# An antibody interface with rubredoxin

The target is a rubredoxin from Rhodocyclales, a member of a family of small electron carriers that hold iron through cysteine side chains.

Target sequence: MSSVSVAASLPVPPFARRKNGLLERWVCSRCGYVYDGHAGEPRSQIPPDTAFETLPASWHCPHCAAEKRYFFL

Starting antibody Fv: VH: QVQLKESGPGLVAPSQSLSITCTVSGFSLTDYAVHWVRQPPGKGLEWLGVIWKGGNKLYNSALMSRVSISKDNSKSQVFLKMKSLQTDDTAMYYCARGKVPTPDSPGTMDYWGQGTSVTVSS VL: QAVVTQESALTTSPGETVTLTCRSSTGDVEDDIDANWVQEKPDHLFTGLIGGTTNRAPGVPARFSGSLIGDKAALTITGAQTEDEAIYFCALLVEKHWVFGGGTKLTVL

Predicted starting complex, target first:
């Protein structure tokens, strides 16, 4: 990335779940896909360092299309 | 040929811990999930939790403080541990293979072990 | 807490079509309900029949089919056979939990 960068991610809110200083991983109960906020989710153009809690309500599992309500710690 | 086989202690005293091993063959634990399910005598089935092919886990919320699932991919073994057992934990305990869903292929609990009986008695 | 409800017992005859149903007590409308159907035969012989609401597991006879009917998952046996006499459980994914129904005892006379 050059010295001119596009805004990457929204600020991580204080209510975002963390473990050992890192955004906590959320697991899809349908298929076991892991949302890692530090990696983001490229297919839906979710940049790195995006907390699960800030994902749009319309976001869904890139592996099985499950809605956010199927994701758990 | 796909097989799952549970091995457990049979009899456990109240307040003690339970360990059950599910030994699998005919498939790799790196390709499938494994579910744990129990059936108390004369009752229906209760889901305990799942370990996914990548090692992530989800547990039945009613039991999650007492239940732990782990695996050893190289030994083809999945482990169920429960602590603080009481008499109502008496049940048949099963492991079942879970095919992981994709957009093109939905998931299934297709192959089950024969079960192992666990009795919690003073 | 969600309860999954199934018929307690059904009777059919060889060659007949029978449908078993399965619903959640929460009444949630789910476009992607992920229902599993499992057959229990004596003694404690469990076999997965249907996953993902409609997909037959490997080796399951074509007479078994799964579907959604309104807010219920359904297992249909088209041309029931005497060996289909068994207990049939459904499991629904209710948020985090797989919740099993009480099972339907199918008698084939």
């Amino acid at each position: 990335m050059s010295s001119v960068s596009v805004a990457a991610s929204l600020p991580v809110p204080p209510f975002a779940r963390r473990k050992n200083g890192l955004l906590e991983r959320w697991v899809c109960s349908r298929c076991g896909y892991v949302y890692d906020g530090h990696a983001g989710e490229p297919r839906s153009q979710i940049p790195p360092d995006t907390a699960f809690e800030t994902l749009p309500a319309s976001w869904h599992c890139p592996h099985c299309a499950a809605e956010k309500r199927y994701f758990f710690l | 040929q796909v097989q799952l086989k549970e091995s457990g202690p049979g009899l456990v005293a109240p307040s003690q811990s339970l360990s059950i091993t599910c030994t699998v063959s005919g498939f790799s634990l790196t390709d499938y999930a494994v579910h744990w399910v129990r059936q108390p005598p004369g009752k229906g089935l209760e889901w305990l939790g799942v370990i996914w092919k990548g090692g992530n886990k989800l547990y039945n919320s009613a039991l999650m403080s007492r239940v732990s699932i782990s695996k050893d991919n190289s030994k083809s073994q999945v482990f169920l541990k429960m602590k603080s057992l009481q008499t109502d934990d008496t049940a048949m305990y099963y492991c079942a293979r879970g095919k992981v869903p994709t957009p093109d292929s939905p998931g299934t609990m297709d192959y089950w072990g024969q079960g192992t009986s666990v009795t919690v008695s003073s | 807490q969600a309860v999954v409800t199934q018929e307690s017992a059904l009777t059919t005859s060889p060659g007949e079509t029978v449908t078993l149903t399965c619903r959640s007590s929460t009444g949630d409308v789910e476009d992607d309900i992920d229902a599993n159907w499992v057959q229990e035969k004596p003694d404690h012989l469990f076999t997965g029949l249907i996953g993902g609401t409609t997909n037959r597991a490997p080796g399951v006879p074509a007479r078994f089919s799964g579907s959604l009917i309104g807010d219920k998952a359904a297992l249909t046996i088209t041309g029931a056979q005497t060996e289909d006499e068994a207990i049939y459980f459904c499991a629904l994914l209710v948020e985090k939990h797989w919740v099993f129904g009480g099972g339907t005892k199918l008698t084939v006379l």

The site comprises V27, C28, G32 and V34 in strands, together with loop residues S29 to C31, H63 to A65, R69, Y70 and F72. Antibody residues carry the prefix H: for the heavy chain or L: for the light chain and are numbered sequentially along each chain; unprefixed residues belong to the target. All structures and binding effects described here are computed, and none is an experimental measurement. Each mutant is built on and compared with the template, the best design up to that point.

## CDR-H2 and CDR-L3 around the V27 strand

The first mutant combines H:L58A in CDR-H2 with L:L93I in CDR-L3. H:L58 lies against V27 and S29, and L:L93 against S29, R30 and Y70. The mutant is predicted to bind worse and is set aside. It has no reliable modelled pose, so new contacts cannot be assigned. Lost bulk at H:58 or altered branching at L:93 could each loosen the fit around S29.

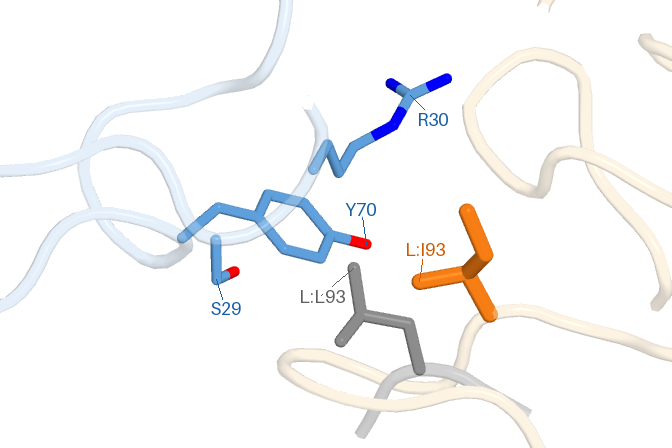
The L:L93I edit beside S29, R30 and Y70, with the old side chain in gray, the new one in orange and target residues in blue. Each close-up shows one of several predicted models, with close polar atoms joined by dashes; the description keeps to bonds found in a majority of the models.

H:N56V replaces a polar CDR-H2 residue that rests on V27 and V34. The modelled interaction gets stronger, and this mutant becomes the template. Valine touches the same two residues, and probably suits their hydrocarbon surface better than an amide that needs hydrogen-bond partners.

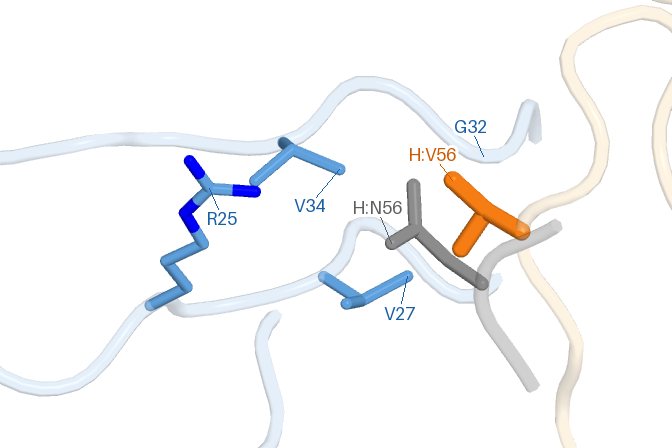
H:N56V with R25, V27, G32 and V34 of the target.

## The cysteine loops and the R69 edge

H:P101Q is paired with L:L93V. The CDR-H3 proline sits against R30, C31 and C64, while the leucine now contacts R30 and Y70. The modelled interface deteriorates sharply, and no dependable pose emerges. Glutamine may relax a loop shaped by proline, and valine may be too short to reach Y70, but the two effects cannot be separated.

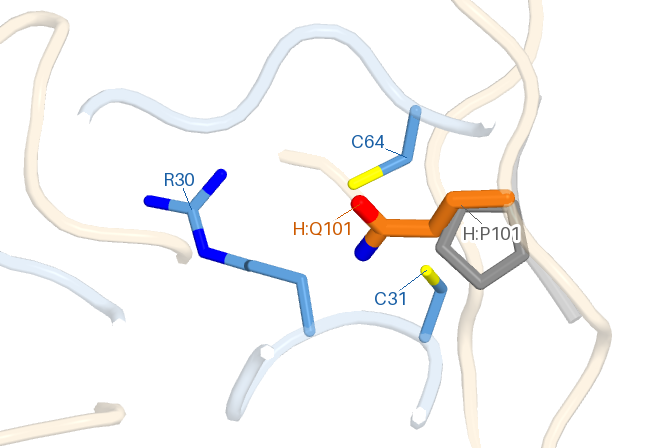
H:P101Q near R30, C31 and C64.

L:L93I returns, this time with L:D32Y in CDR-L1. Next to the leucine's contacts with R30 and Y70, L:D32 forms a salt bridge with R69 and a backbone hydrogen bond with Y70, although it lies close to the like charge of E67. The pair is predicted to be strongly deleterious, and the antibody cannot be placed with confidence. Removing the aspartate's polar contacts may compound a poor isoleucine fit.

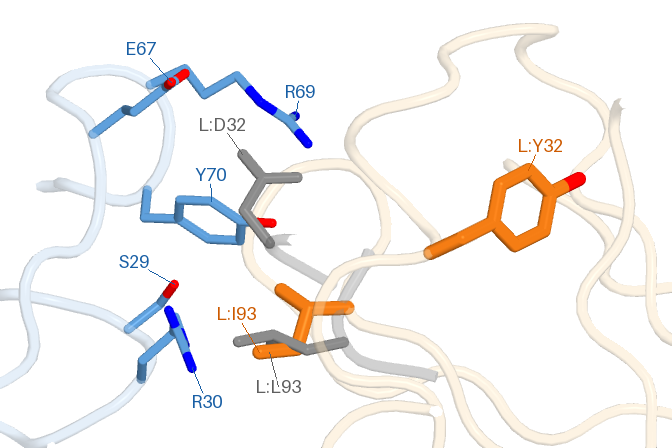
L:L93I and L:D32Y with S29, R30, E67, R69 and Y70.

H:W52F shrinks the CDR-H2 aromatic that covers S29 through G32 and donates a hydrogen bond to the C31 backbone. The edit is predicted to be neutral, so the template stands. Phenylalanine retains R30, C31 and G32 but loses S29 and the hydrogen bond, and H:P103 leaves H63. A flat ring over this turn seems to matter more than the indole's hydrogen bond.

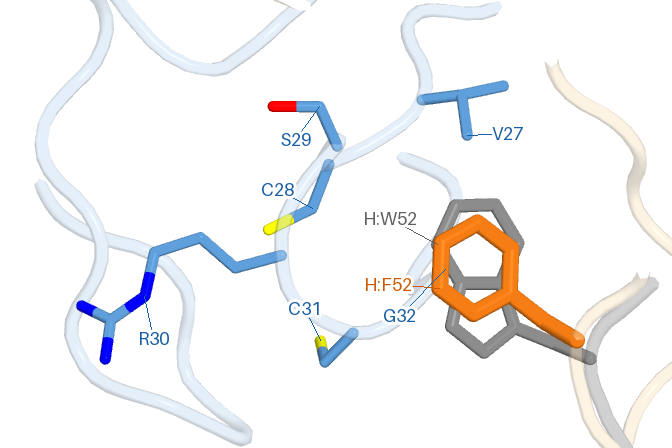
H:W52F over target residues V27 to G32.

The next mutant carries H:P101N, at the contact with R30, C31 and C64, and L:D32L, at the polar contacts with R69 and Y70. It is expected to reduce affinity and is not retained. Asparagine only grazes the proline's partners, and leucine finds no stable contact. L:D28 takes over the R69 salt bridge and L:E30 the Y70 hydrogen bond, though L:E30 also approaches E67. This partial compensation in CDR-L1 suggests that the thinner packing at H:101 contributes to the loss.

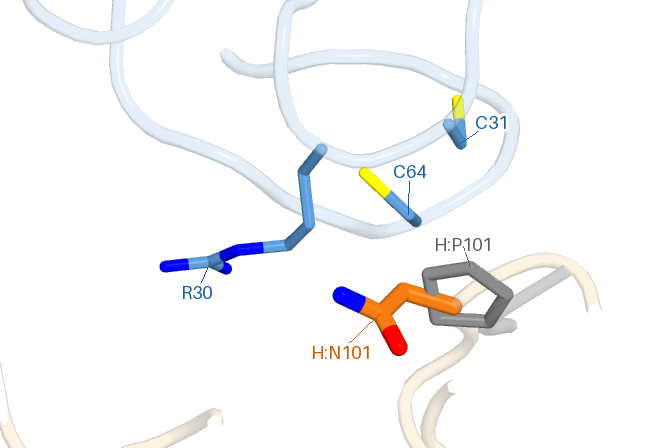
H:P101N alongside R30, C31 and C64.

## The surface from S29 to F72

H:V56T, H:L58A, L:L93F and L:E95D are introduced together. In the template, H:V56 touches V27 and V34, H:L58 touches S29, and L:L93 touches R30 and Y70; L:E95 makes a backbone hydrogen bond with S29 and rests on F72. The modelled interaction gets weaker, leaving the template unchanged. Threonine gives up V34 and bonds to the G32 backbone, alanine meets F72, and phenylalanine adds S29. The shorter aspartate disengages, while L:K96 gains contacts with S29, R69 and Y70. These gains apparently do not repay the losses, though no single edit can be blamed.

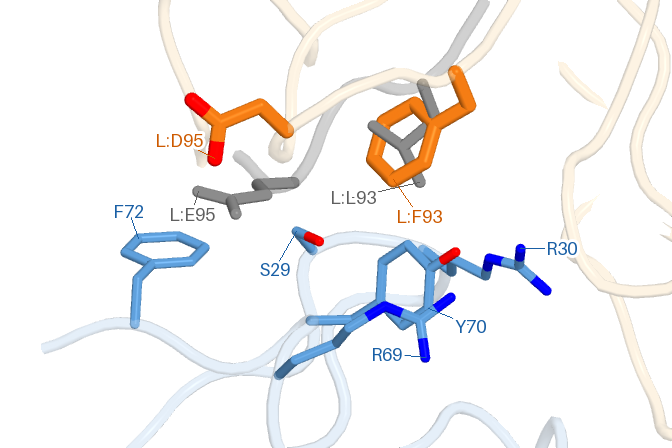
L:L93F and L:E95D with S29, R30, R69, Y70 and F72.

## CDR-H3 and its neighbours

H:P101A and H:T102L alter adjacent residues, the proline on R30, C31 and C64 and a threonine that only brushes H63 and C64. The mutant is predicted to bind much worse, with no trustworthy pose. Three different replacements of H:P101 have now accompanied losses, which suggests that its rigid ring is useful, although each came with another edit.

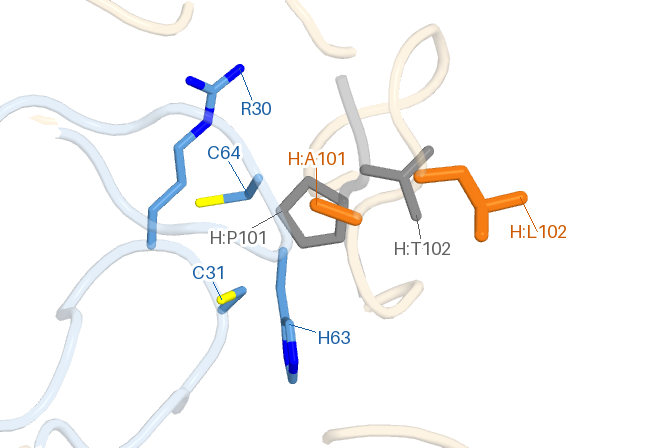
H:P101A and H:T102L near R30, C31, H63 and C64.

H:W52F is next combined with H:V100N, H:M109F and L:D32G. The tryptophan covers S29 through G32, H:V100 touches C31, H:M109 has no persistent target contact, and L:D32 engages R69 and Y70 near E67. The modelled interface improves, and all four edits enter the template. Phenylalanine covers R30 through G32, asparagine lightly touches C31, and H:F109 and L:G32 make no lasting contact. L:D28 picks up R69, and H:V56 loses V34. Since H:W52F alone is neutral, the gain probably involves the other edits, perhaps through loop shape or relief of repulsion from E67.

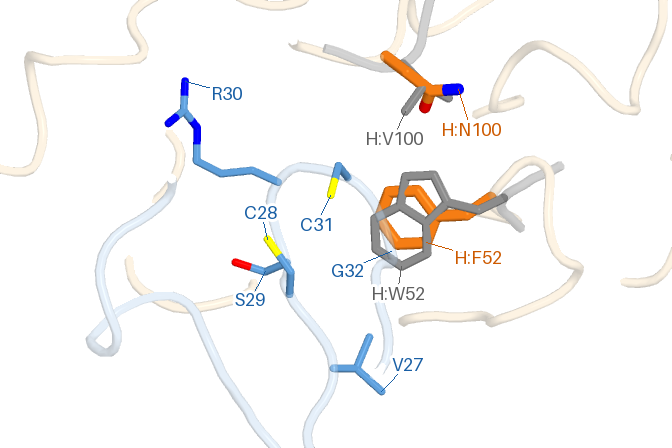
H:W52F and H:V100N beside target residues V27 to G32.

Both H:G98M and H:P103I fall in CDR-H3, where the glycine has no steady contact with the target and the proline lies on C64 and A65. Together they are expected to enhance affinity, and both are carried forward. Isoleucine keeps those partners and adds a backbone-to-backbone hydrogen bond with H63, while the bridge from L:D28 to R69 disappears. Methionine stays off the target. The new bond may help, or methionine may support the loop from within.

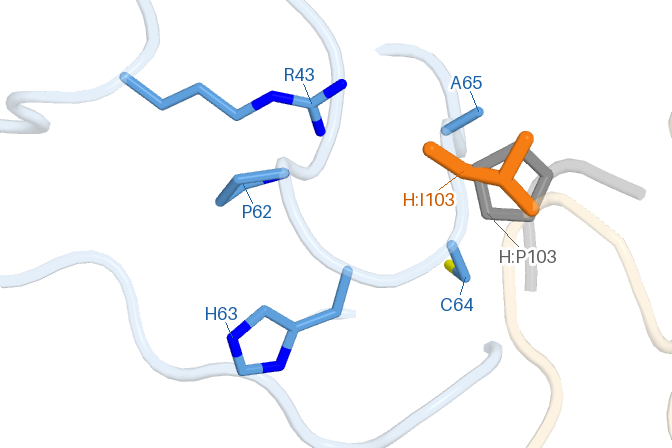
H:P103I with R43 and P62 to A65.

## The R30 turn and the loops around it

H:F52L on its own replaces the ring that covers S29 through G32. The predicted effect is strongly deleterious, and phenylalanine stays. Leucine merely skims C28, R30, C31 and G32. Hydrophobicity alone therefore seems insufficient: a branched side chain probably cannot lie along this turn as a flat ring does.

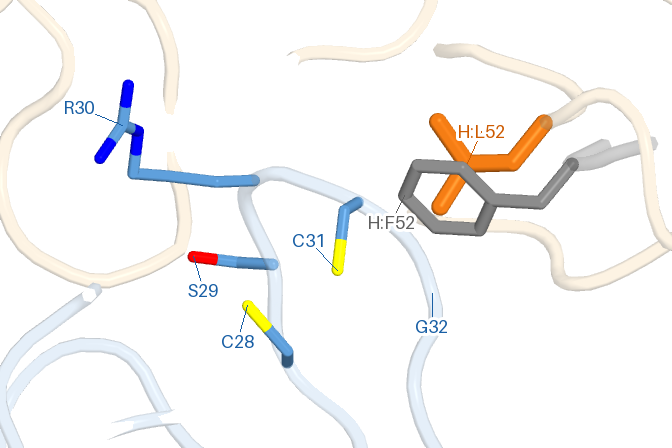
H:F52L over target residues C28 to G32.

In CDR-L1, L:G32Y adds bulk at a position without steady contact, and L:D34E lengthens the aspartate that touches R30 and forms a salt bridge with it. Predicted binding is essentially unchanged, and the template is kept. Tyrosine does not engage, and glutamate touches R30 without the bridge. Contacts appear from L:D28 to R69, L:E30 to Y70 and L:I33 to R30, and may offset that loss.

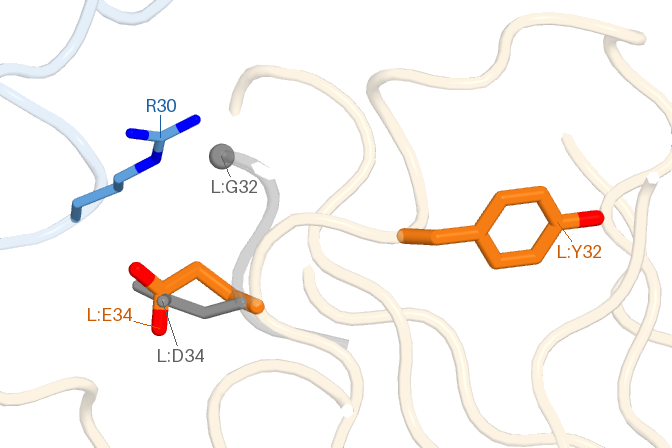
L:D34E and L:G32Y with target residue R30.

Another mutant brings together H:F52Y, L:I33M, L:L93F and L:E95D. H:F52 covers the turn, L:I33 grazes R30 and Y70, L:L93 rests on both, and L:E95 engages S29 and F72. This combination is predicted to bind worse and is dropped. Tyrosine bonds to the S29 backbone but leaves R30, L:F93 adds S29, and neither methionine nor aspartate holds a contact. H:L58 trades V27 for F72, L:K96 gains S29 and R69, and L:D34 loses packing against R30. The rearrangement resembles that of the earlier mutant with L:L93F and L:E95D, making this pair a plausible cause.

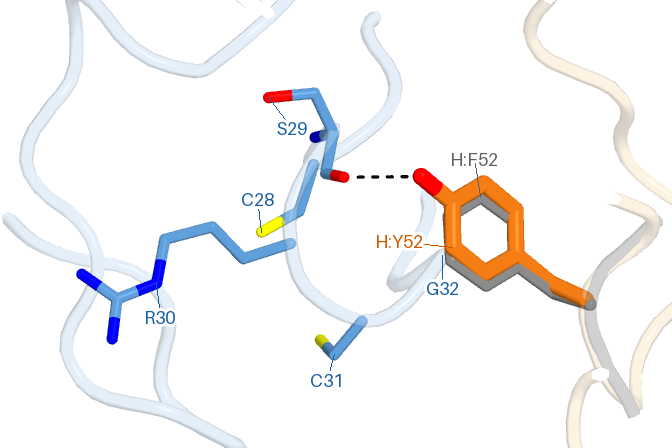
H:F52Y against target residues C28 to G32.

H:I103P restores proline where isoleucine contacts C64 and A65 and bonds to the H63 backbone. It comes with L:V94L, at a CDR-L3 position with no steady target contact. The modelled interaction gets stronger, and the mutant becomes the template. Proline keeps C64 and A65 but, having no backbone NH, loses the hydrogen bond, which thus appears dispensable. Leucine makes no stable contact, L:E95 gains R69, and L:D34 loses packing against R30. An indirect adjustment of CDR-L3 is possible, but the contacts do not settle the cause.

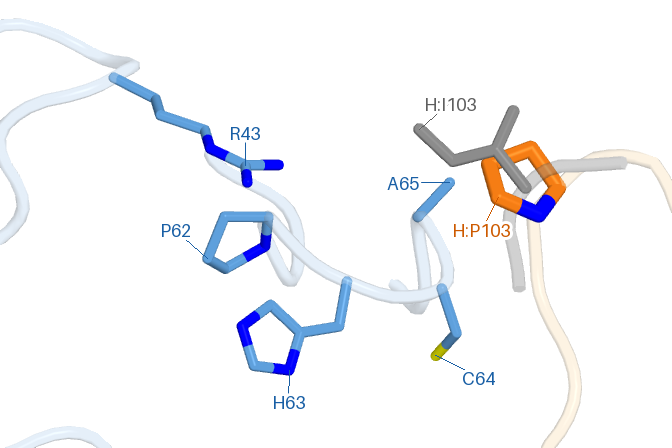
H:I103P with R43 and P62 to A65.

H:F52L recurs alongside H:T102S, H:P103L and L:G32L. The phenylalanine covers S29 through G32, the threonine brushes H63 and C64, the proline rests on C64 and A65, and the glycine just reaches R30. The modelled interface deteriorates, and the edits are discarded. H:L52 and H:S102 touch the target only lightly, L:L32 has no steady contact, and H:L103 adds packing and a backbone bond at H63. L:D31 bridges to R69 and L:D34 regains packing on R30, but L:E30 nears E67, and contacts with V27 and V34, along with that of L:E95 with R69, are lost. Given its effect alone, H:F52L is the likeliest cause.

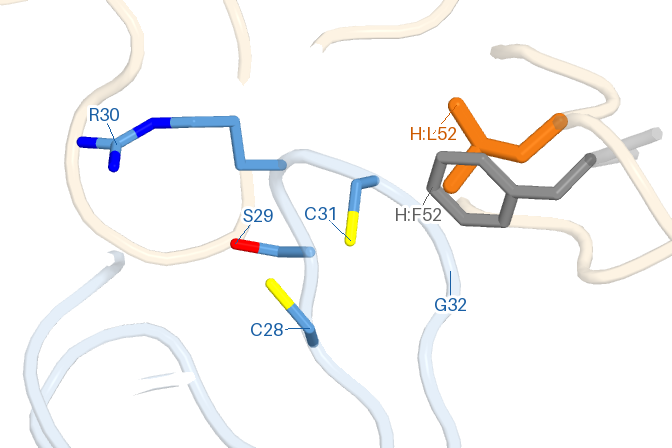
H:F52L beside target residues C28 to G32.

L:E30K reverses the charge of a CDR-L1 residue that by now has only a faint contact with R69. The edit is predicted to be neutral and is not adopted. Lysine forms no stable contact, so this peripheral position probably contributes little in this template.

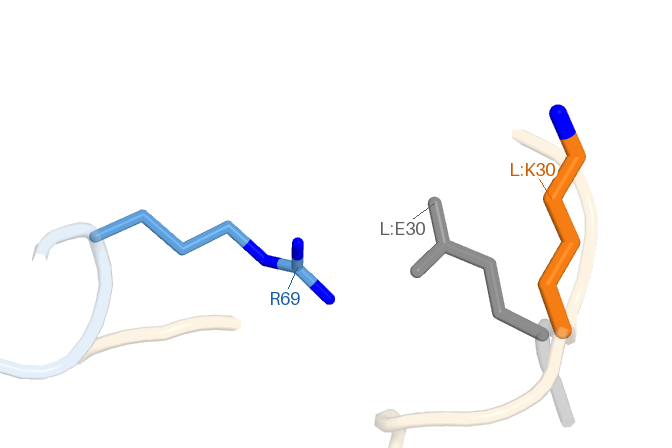
L:E30K near target residue R69.

## What the target asks of a binder

The best design overall is the template formed by H:I103P and L:V94L. It differs from the start by H:W52F, H:N56V, H:G98M, H:V100N, H:M109F, L:D32G and L:V94L. It is predicted to bind far better than the starting antibody, and its interface is modelled with confidence.

Final design: VH: QVQLKESGPGLVAPSQSLSITCTVSGFSLTDYAVHWVRQPPGKGLEWLGVIFKGGVKLYNSALMSRVSISKDNSKSQVFLKMKSLQTDDTAMYYCARMKNPTPDSPGTFDYWGQGTSVTVSS VL: QAVVTQESALTTSPGETVTLTCRSSTGDVEDGIDANWVQEKPDHLFTGLIGGTTNRAPGVPARFSGSLIGDKAALTITGAQTEDEAIYFCALLLEKHWVFGGGTKLTVL

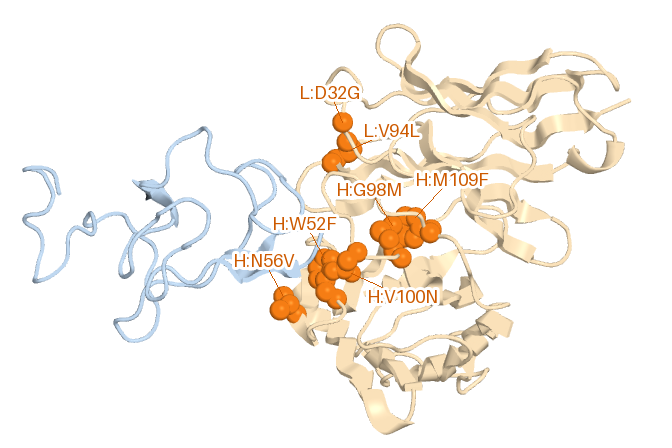
The whole final complex, with the target in pale blue, the binder in pale orange and side chains that differ from the start as orange spheres.

The predictions favor an aromatic ring at H:52, phenylalanine or tryptophan, over the turn from S29 to G32, and a small hydrophobic residue at H:56 on V27 and V34. Single edits support both preferences.

Evidence from combined edits favors keeping H:L58 on V27 and S29, H:P101 on R30 and C31, L:L93 on R30 and Y70, and the long L:E95 reaching S29, R69 and F72. In the final model, H:N100 hydrogen-bonds to the C31 backbone, H:P103 covers C64 and A65, L:D34 pairs with R30, and L:K96 rests on F72, although none is shown to be essential. The CDR-L1 edge appears more tolerant, since several acidic residues can take turns at R69.

The predictions argue most clearly against leucine at H:52, and more tentatively against replacing H:P101 or L:L93 or shortening H:L58 or L:E95. Extra hydrogen bonds do not reliably improve the modelled interface, and the predictions favor preserving close packing around the target's C31 turn over adding them.